Engineer: This site mixes charged lysine and arginine side chains with exposed hydrocarbon and backbone groups, so a binder has to repay the cost of stripping water from a very uneven surface. The target is a 4Fe-4S Wbl-type domain-containing protein from Streptomyces, and the binder is a helical minibinder of 82 residues.

Target: MSNYTGAVPESKRKPDWRTQAACRADSVKPDEMFPDNNEHGIAHAKAICASCPVAMACLQHALLTGDNEHGIRGGLKPAERRAVAKIVRDRHRSEQAVTAAMQQVLYPATARRSLRDVWEEHTYPMPDGHLGWNGSLTFSWRGHSYAPKRTSFALDRGHDPEGIVRRTCPVVECVHPLHLEDNAERKQRVAAKQQKTAA

Starting binder: SARDFIKAFEKAAEEYPGDQEKLAKEFKKIFAKFGFDLSDIDTYPYDLAEDGVARLMNIMNRSGNDMSDEEIYEAFEKAIAQ

The predicted pose of the binder on its target:
């Protein structure tokens, strides 16, 4: 039995992402997104989600509401969503965290090398406590592109940075997380400095 | 094109490794060449390019090769605003 109406919190009544979902196209019959254990049907539904502009929002919503028993949501079948849910916590359902968990579930042979492992392989110790980056401007993990300093910040702080991650030391290639700040940390630092000079 | 935009940053980074002042100037030129006005943005140069390029590459991978210059500009601004 499908309990579709119980999955959506009523307190979130904004124009929502669901109207943009690829599975809502007139050419897609509703039962195509509920293929059960049919391999061909699962691949077909996943292909529909692969073209969907709101697939991540769909998956995040399914994870938040526990909609992990039926149908394809955000490109994942129920067993895959349950596995992803075990990896991520409510407080850490950022797009980066969900993407990393999806990669572990979908590509387990390659999941031994975490995002942190790949990021660290591009780093090298430098004098005076700096951590150098010897890779390209960006790097790839499991088909996605990553910014080295943004990744350093997120791995260290456990949350996505606000805005652009800036280097605070003079060493151009430095990616040490303690030599980085996001917009929120920058605002706090500026406010603290102004408080000291006023006092 | 979006590919040309991304490659311009990558090429500059390979040509002037570790030269922060030169890279800042080159990245500013690349932003201007592709129509971005950074006169009001205090944050640059490598940090903005690094973050923005990574996000734009992900957007392009999802949408394929069909982005217009206008769509590239909008996508980049959205990416760096988050």
């Amino acid at each position: 039995m499908s309990n579709y109406t119980g999955a959506v919190p009523e307190s979130k009544r904004k124009p929502d992402w669901r109207t943009q979902a690829a599975c809502r196209a007139d050419s897609v019959k509703p039962d195509e997104m509920f293929p059960d254990n049919n391999e061909h049907g699962i691949a077909h539904a996943k292909a529909i989600c692969a073209s969907c502009p709101v697939a991540m929002a769909c998956l995040q919503h399914a994870l938040l509401t526990g909609d992990n028993e039926h149908g394809i949501r955000g490109g994942l079948k129920p067993a895959e969503r349950r596995a992803v849910a075990k990896i991520v916590r409510d407080r850490h359902r950022s797009e980066q965290a969900v993407t990393a968990a999806m990669q572990q579930v979908l590509y387990p042979a390659t999941a031994r090398r975490s995002l942190r492992d790949v990021w660290e392989e591009h780093t090298y110790p430098m004098p005076d406590g700096h951590l150098g980056w010897n890779g390209s401007l960006t790097f790839s993990w499991r088909g996605h592109s990553y910014a080295p300093k943004r990744t350093s910040f997120a791995l260290d702080r456990g949350h996505d940075p606000e805005g652009i991650v800036r280097r605070t030391c003079p060493v151009v290639e430095c990616v040490h997380p303690l030599h980085l700040e996001d917009n929120a940390e920058r605002k706090q630092r500026v406010a603290a400095k102004q408080q000291k000079t006023a006092a | 094109s979006a590919r040309d935009f991304i490659k311009a940053f990558e090429k500059a980074a390979e040509e002037y490794p570790g030269d922060q002042e030169k890279l800042a100037k080159e990245f500013k030129k690349i932003f201007a060449k592709f129509g971005f006005d950074l006169s009001d943005i205090d944050t640059y140069p490598y940090d903005l390019a690094e973050d923005g390029v990574a996000r734009l590459m992900n957007i392009m991978n999802r949408s394929g090769n069909d982005m217009s210059d206008e769509e590239i500009y909008e996508a980049f601004e959205k990416a760096i605003a988050q």

Analyst: All structures and outcomes here are computed, not measured, with each change judged by how a model rates the predicted interface. At the start, the binder's third helix lies against target Leu137 and the stretch from Ser145 to Arg150, while the loop before that helix reaches target Arg166.

Engineer: What happens with E10Q in the binder's first helix and E50D in its third?

Analyst: The variant ranks far worse. Binder Glu50 rests against target Ala147, Pro148 and Lys149, engaging both the charge and the backbone of that lysine. Aspartate may be too short for this, but the model cannot place the variant reliably. Glu10, which has no stable contact, changes too, so the cause is uncertain.

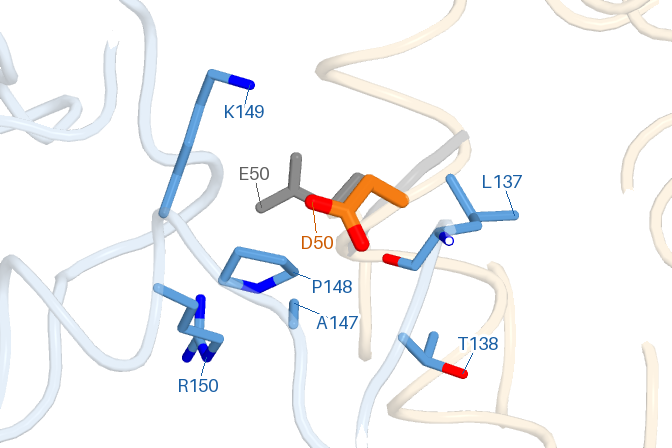
E50D is shown near target Ala147, Pro148 and Lys149, with the old side chain gray, the new one orange and target residues blue. Dashes in these pictures mark polar contacts in a single prediction; a bond that most other predictions lack is treated as absent in the text.

Engineer: And D47A with R55M, both in the third helix?

Analyst: Predicted affinity falls sharply, and no dependable binding mode emerges. Methionine removes a positive charge near target Arg150, but alanine cannot keep the salt bridge from binder Asp47 to target Lys149. That loss plausibly outweighs any relief from repulsion.

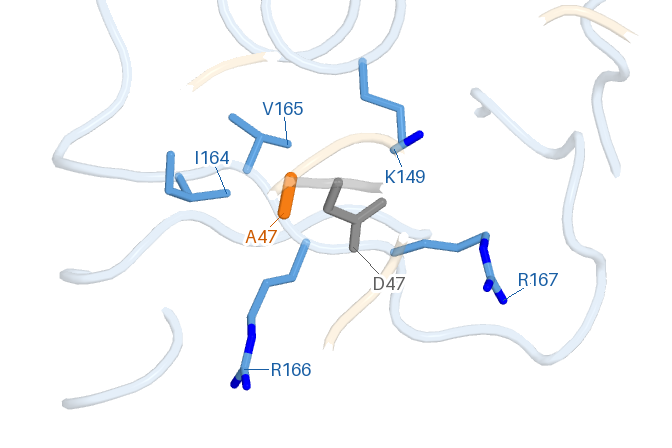
D47A is overlaid on the earlier pose beside target Lys149, Arg166 and Arg167.

Engineer: What about Q20D in the second helix and Y44F in the loop?

Analyst: This one ranks worse, with an uncertain placement. Binder Gln20 hydrogen-bonds to target Arg167 and touches Val172, which the shorter aspartate may struggle to reach. Tyr44 has no regular partner, though its change cannot be excluded as a cause.

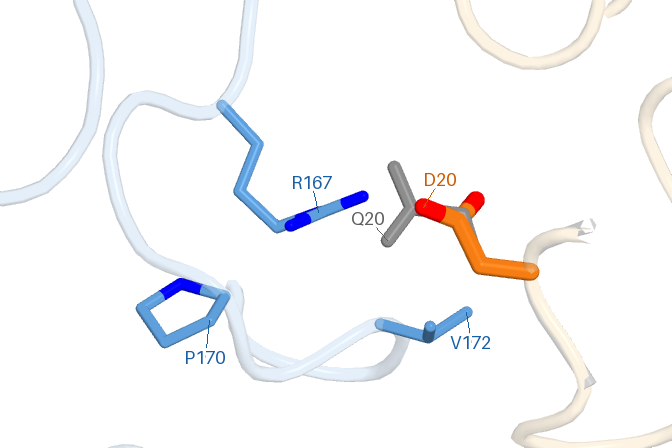
Q20D is overlaid on the earlier pose near target Arg167 and Val172.

Engineer: How does T43Q in the loop fare with E50K?

Analyst: By the model, the variant is much less likely to bind. Binder Thr43 hydrogen-bonds to target Arg166, and a lysine at 50 would replace attraction to target Lys149 with repulsion. Either could matter, but there is no trustworthy pose to check.

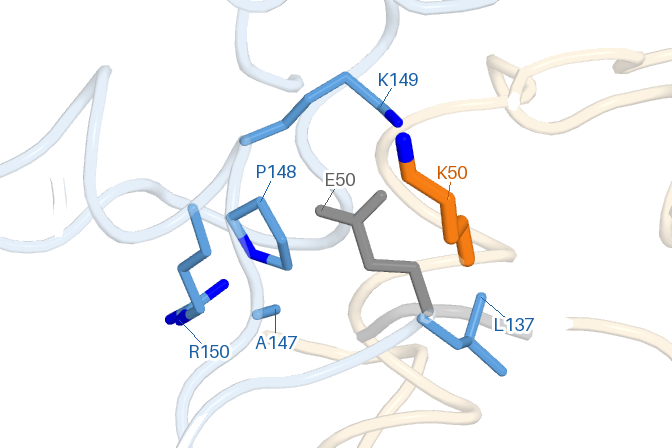
E50K is overlaid on the earlier pose beside target Pro148, Lys149 and Arg150.

Engineer: Suppose the changes are Y44D and E50Q?

Analyst: Predicted affinity rises. Binder Gln50 gives up the salt bridge but keeps the hydrogen bond to the target Lys149 backbone, adds one to the Leu137 backbone, and nestles against Leu137, Ala147 and Pro148. An amide both donates and accepts hydrogen bonds, which may suit this spot. Binder Asp51 also picks up the target Val165 backbone. Asp44 has no consistent partner, yet could help by adding negative charge. Both changes carry forward in the best design so far.

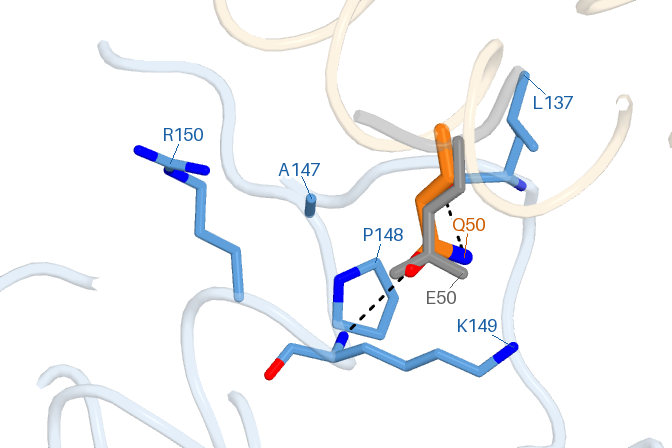
E50Q is shown among target Leu137, Ala147, Pro148 and Lys149.

Engineer: From there, what do Q20D, A49I and Q50E do?

Analyst: They are expected to reduce affinity greatly, and the pose becomes unreliable. Glutamate at 50 lacks the amide's hydrogen-bond donor, aspartate shortens the side chain touching target Val172, and isoleucine adds bulk where binder Ala49 has no lasting contact. Their effects cannot be separated.

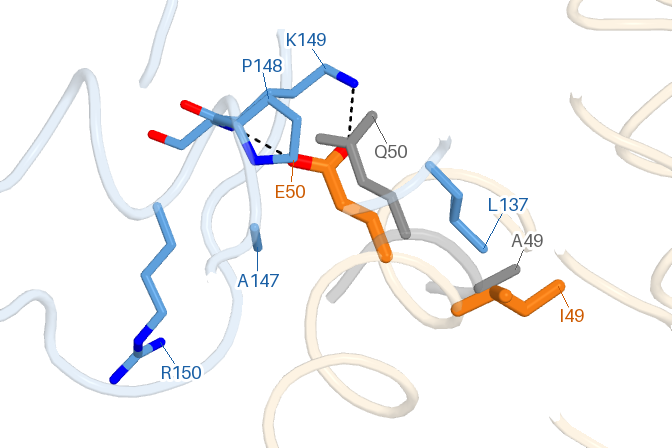
Q50E and A49I are shown near target Leu137, Pro148 and Lys149.

Engineer: What about I41E in the loop and G52L in the third helix?

Analyst: The variant ranks far better. Neither original residue holds on to the target, but binder Glu41 forms a salt bridge with target Arg166, and binder Asp47 gains one with Arg167. Leu52 stays clear of the target and may steady the helix, since leucine favors that shape much more than glycine does. The pair carries forward and shares the credit.

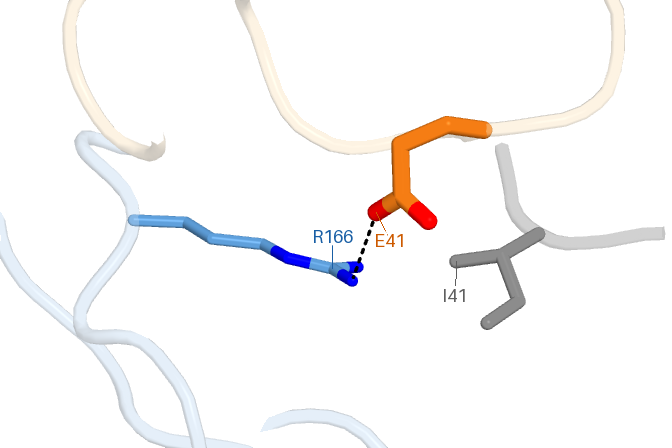
I41E is shown beside target Arg166.

Engineer: And F27W in the second helix with V53Q in the third?

Analyst: Predicted affinity drops steeply. Both positions still touch target Leu137, and Gln53 keeps Thr138. However, the bridge from binder Asp47 to target Arg167 disappears, as does packing by binder Tyr46 on Val172 and Met57 on Ser145. A larger ring or a polar group beside the target leucine may unsettle the fit.

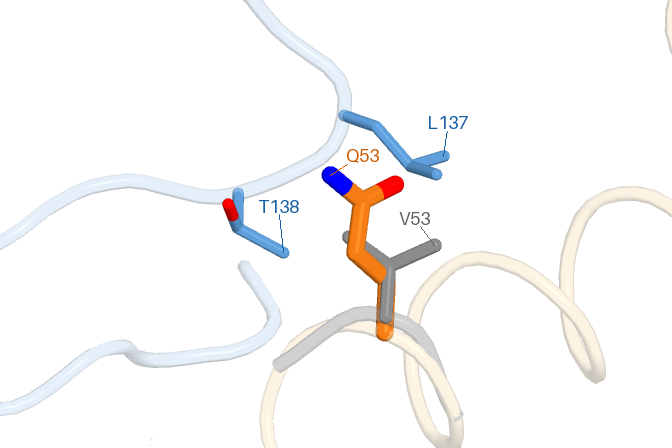
V53Q is shown next to target Leu137 and Thr138.

Engineer: How do D47E and Q50M compare with the best design so far?

Analyst: They rank far worse. Binder Glu47 still pairs with target Lys149 and Arg167, but loses the hydrogen bond to the Arg167 backbone. Met50 touches only Leu137 and cannot reproduce glutamine's hydrogen bonds. Binder Thr43 and Asp44 also release their arginines. I infer that keeping charge and approximate size is not enough here.

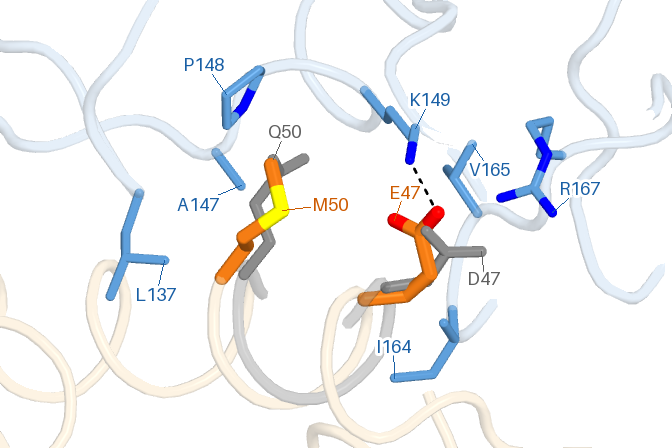
D47E and Q50M are shown with target Leu137, Lys149 and Arg167.

Engineer: What comes of A49L and R62S?

Analyst: The model makes binding much less likely. Binder Ala49 only grazes target Leu137, whereas leucine presses against it. Meanwhile binder Gln50 loses Ala147 and the Leu137 backbone, and Asp47 loses its bridge to Arg167, so the extra bulk may displace useful neighbors. Position 62 has no settled contact before or after.

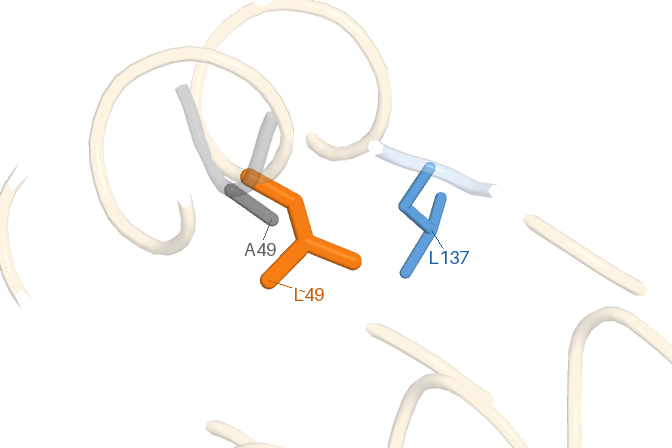
A49L is shown beside target Leu137.

Engineer: And A49L together with D42I and R62D?

Analyst: That ranks far worse too. Binder Leu49 again meets target Leu137, Ile42 loses aspartate's faint contact with Arg166, and Asp62 finds no regular partner. Binder Thr43 leaves Arg166, and Tyr46 leaves Val172. Leu49 is a recurring suspect, but both variants also remove binder Arg62.

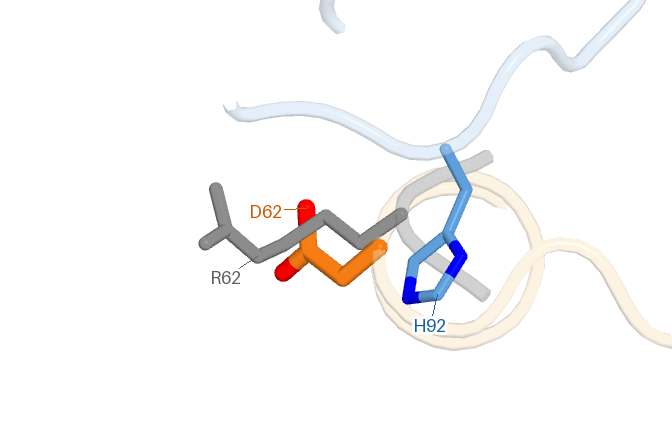
R62D is shown with target His92, with the earlier binder overlaid on the new pose.

Engineer: What about Q20K and Y46H?

Analyst: Predicted affinity is about the same, so neither is kept. Binder Lys20 still touches target Val172 but brings positive charge near Arg167. His46 preserves tyrosine's packing against Leu137 and Val172 and adds a hydrogen bond to Lys149. A gain and a penalty may cancel, or both changes may simply be tolerated.

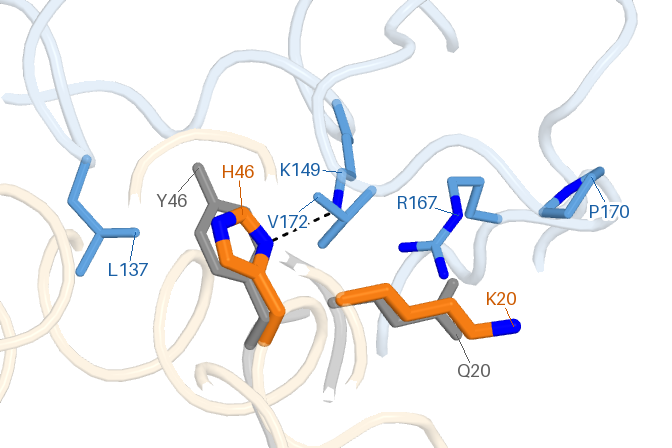
Y46H and Q20K are shown near target Leu137, Lys149, Arg167 and Val172.

Engineer: How does F27H do with D47S?

Analyst: The pair is expected to reduce affinity substantially. Binder His27 no longer holds target Leu137. Ser47 hydrogen-bonds to Lys149 but gives up aspartate's salt bridges and its bond to the Arg167 backbone. Binder Asp44 picks up Lys149, apparently without making up for these losses, while Thr43 lets go of Arg166.

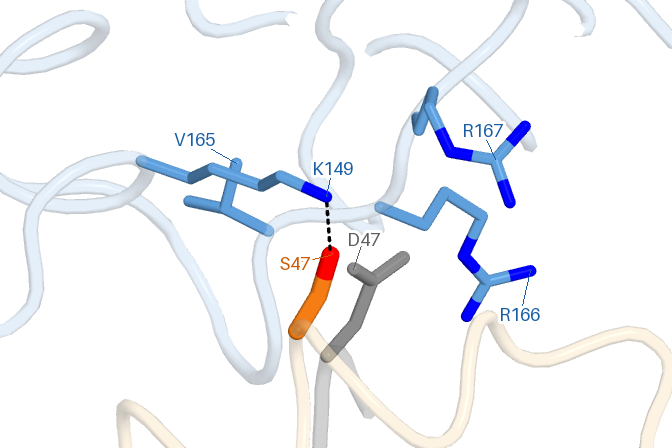
D47S is shown near target Lys149, Arg166 and Arg167.

Engineer: What happens with A13K in the first helix, D44E and A54T?

Analyst: The variant ranks better. Unlike alanine, binder Lys13 reaches the target, lying along Ser136 and Leu137 and forming a salt bridge with Glu173. Binder Phe9 and Glu10 join in around Leu137. Glu44 keeps the bridge to Arg167 and adds packing, while Thr54 extends alanine's contact with Tyr146 and Ala147 to Ser145. This broader interface seems to outweigh losses that include the bridges from binder Asp47 to Arg167 and Asp51 to Arg150. All three carry forward, with no way to single one out.

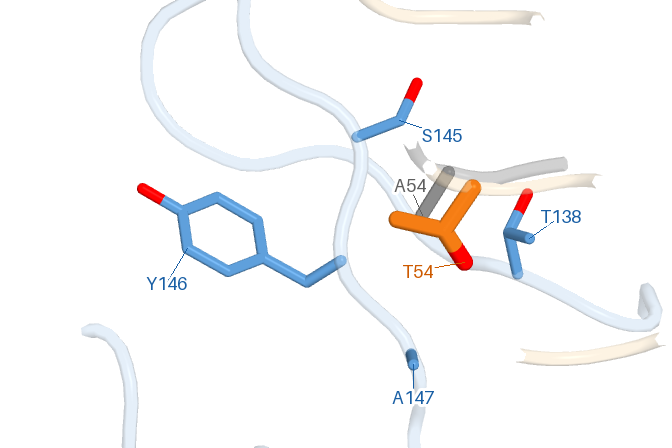
A54T is shown against target Ser145, Tyr146 and Ala147.

Engineer: And Y46E with Q82E at the binder's C-terminus?

Analyst: Predicted affinity falls a long way. Binder Tyr46 now spans target Leu137, Lys149, Val172 and Glu173. Glutamate gains a salt bridge to Arg167 but retains only Val172 from that set, and binder Lys13 loses Glu173. Glu82 keeps its backbone bond to target Asn183 but leaves Gly163. A new charge pair is probably poor compensation for a broad ring.

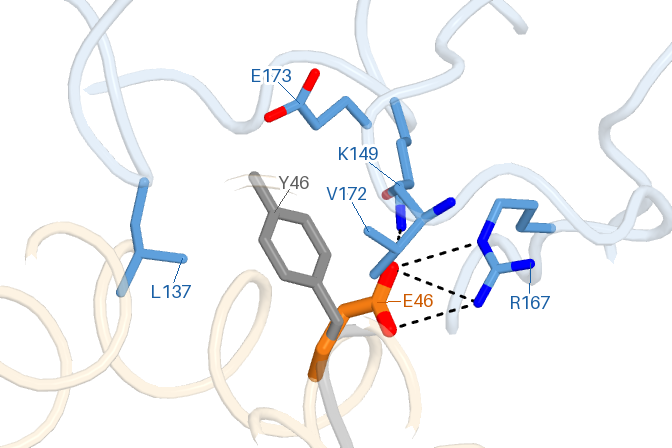
Y46E is shown among target Leu137, Lys149, Arg167, Val172 and Glu173.

Engineer: What do Q20Y, F27L and T43D give?

Analyst: A variant that ranks far worse. Binder Gln20 by now hydrogen-bonds to the backbone of target Val172 and Glu173. Tyrosine drops those backbone bonds, though it still touches both residues and bonds to Glu173. Leu27 falls away from target Leu137, and Asp43 loses Arg166 despite its complementary charge. Any of these could contribute.

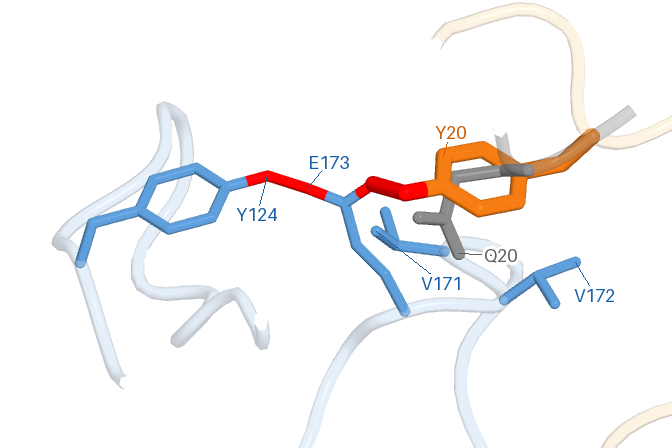
Q20Y is shown beside target Val171, Val172 and Glu173.

Engineer: And Q20Y with T43E and N58Q?

Analyst: By the model, it is far less likely to bind. Binder Glu43 forms a salt bridge with target Arg166, and Gln58 preserves asparagine's bond to the Ser145 backbone. Tyr20, however, loses glutamine's hydrogen bonds, and binder Gly18 and Leu23 part from Glu173. That points toward the tyrosine without isolating it.

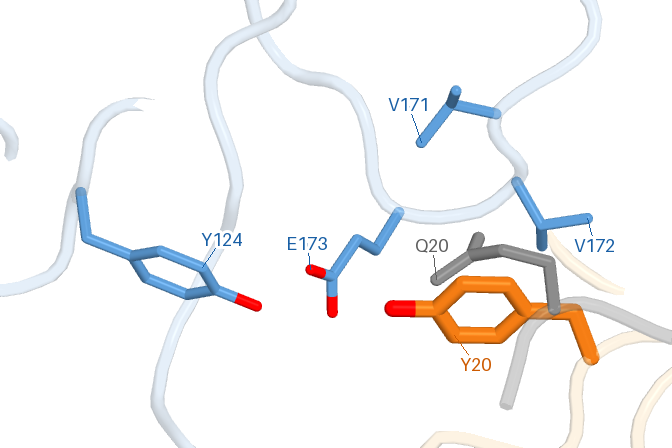
Q20Y is shown in this variant with target Tyr124, Val172 and Glu173.

Engineer: What about K13R, E44N and Y46R?

Analyst: They rank far worse, with no credible placement on the target. Asparagine cannot keep the salt bridge from binder Glu44 to target Arg167, and arginine at 46 would put positive charge near Lys149. Arg13 keeps its charge but alters the shape facing Glu173. These explanations rest on the earlier pose.

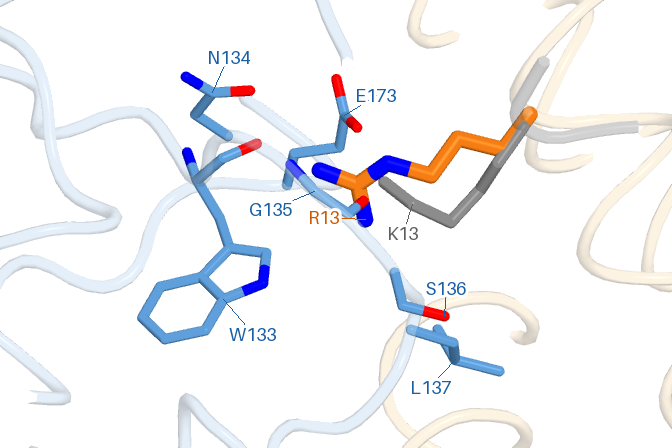
K13R is overlaid on the earlier pose near target Ser136, Leu137 and Glu173.

Engineer: Which design comes out best overall?

Analyst: The one carrying A13K, I41E, Y44E, E50Q, G52L and A54T relative to the start. It ranks far better than the starting binder and has a confidently predicted interface.

Final binder: SARDFIKAFEKAKEEYPGDQEKLAKEFKKIFAKFGFDLSDEDTEPYDLAQDLVTRLMNIMNRSGNDMSDEEIYEAFEKAIAQ

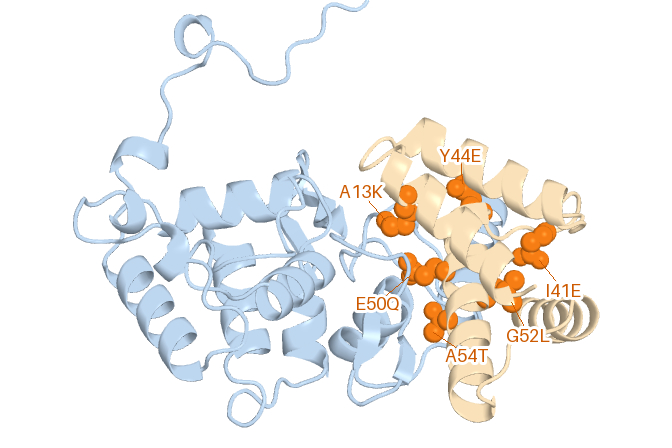
The whole final complex is shown with the target pale blue, the binder pale orange and side chains that differ from the start as orange spheres.

Engineer: So what does this target want from a binder?

Analyst: With the caveat that changes always come in groups, the predictions favor acidic side chains facing the target's basic patch: binder Asp47 at Lys149, Glu44 at Arg167 and Asp42 at Arg186, with Thr43 hydrogen-bonding to Arg166. Glu41 and Leu52 arrive with the largest predicted gain, although neither has a steady contact in the final complex.

They also favor amides at binder positions 20, 50 and 58 to meet exposed target backbone, and Lys13 opposite target Glu173. Binder Phe9, Phe27, Val53 and a ring at 46 surround target Leu137, while the compact Thr54 lies along Ser145 to Ala147.

The predictions argue against bulk at binder position 49, replacing Phe27 or Asp47, and trading backbone hydrogen bonds or broad packing for just another charge pair.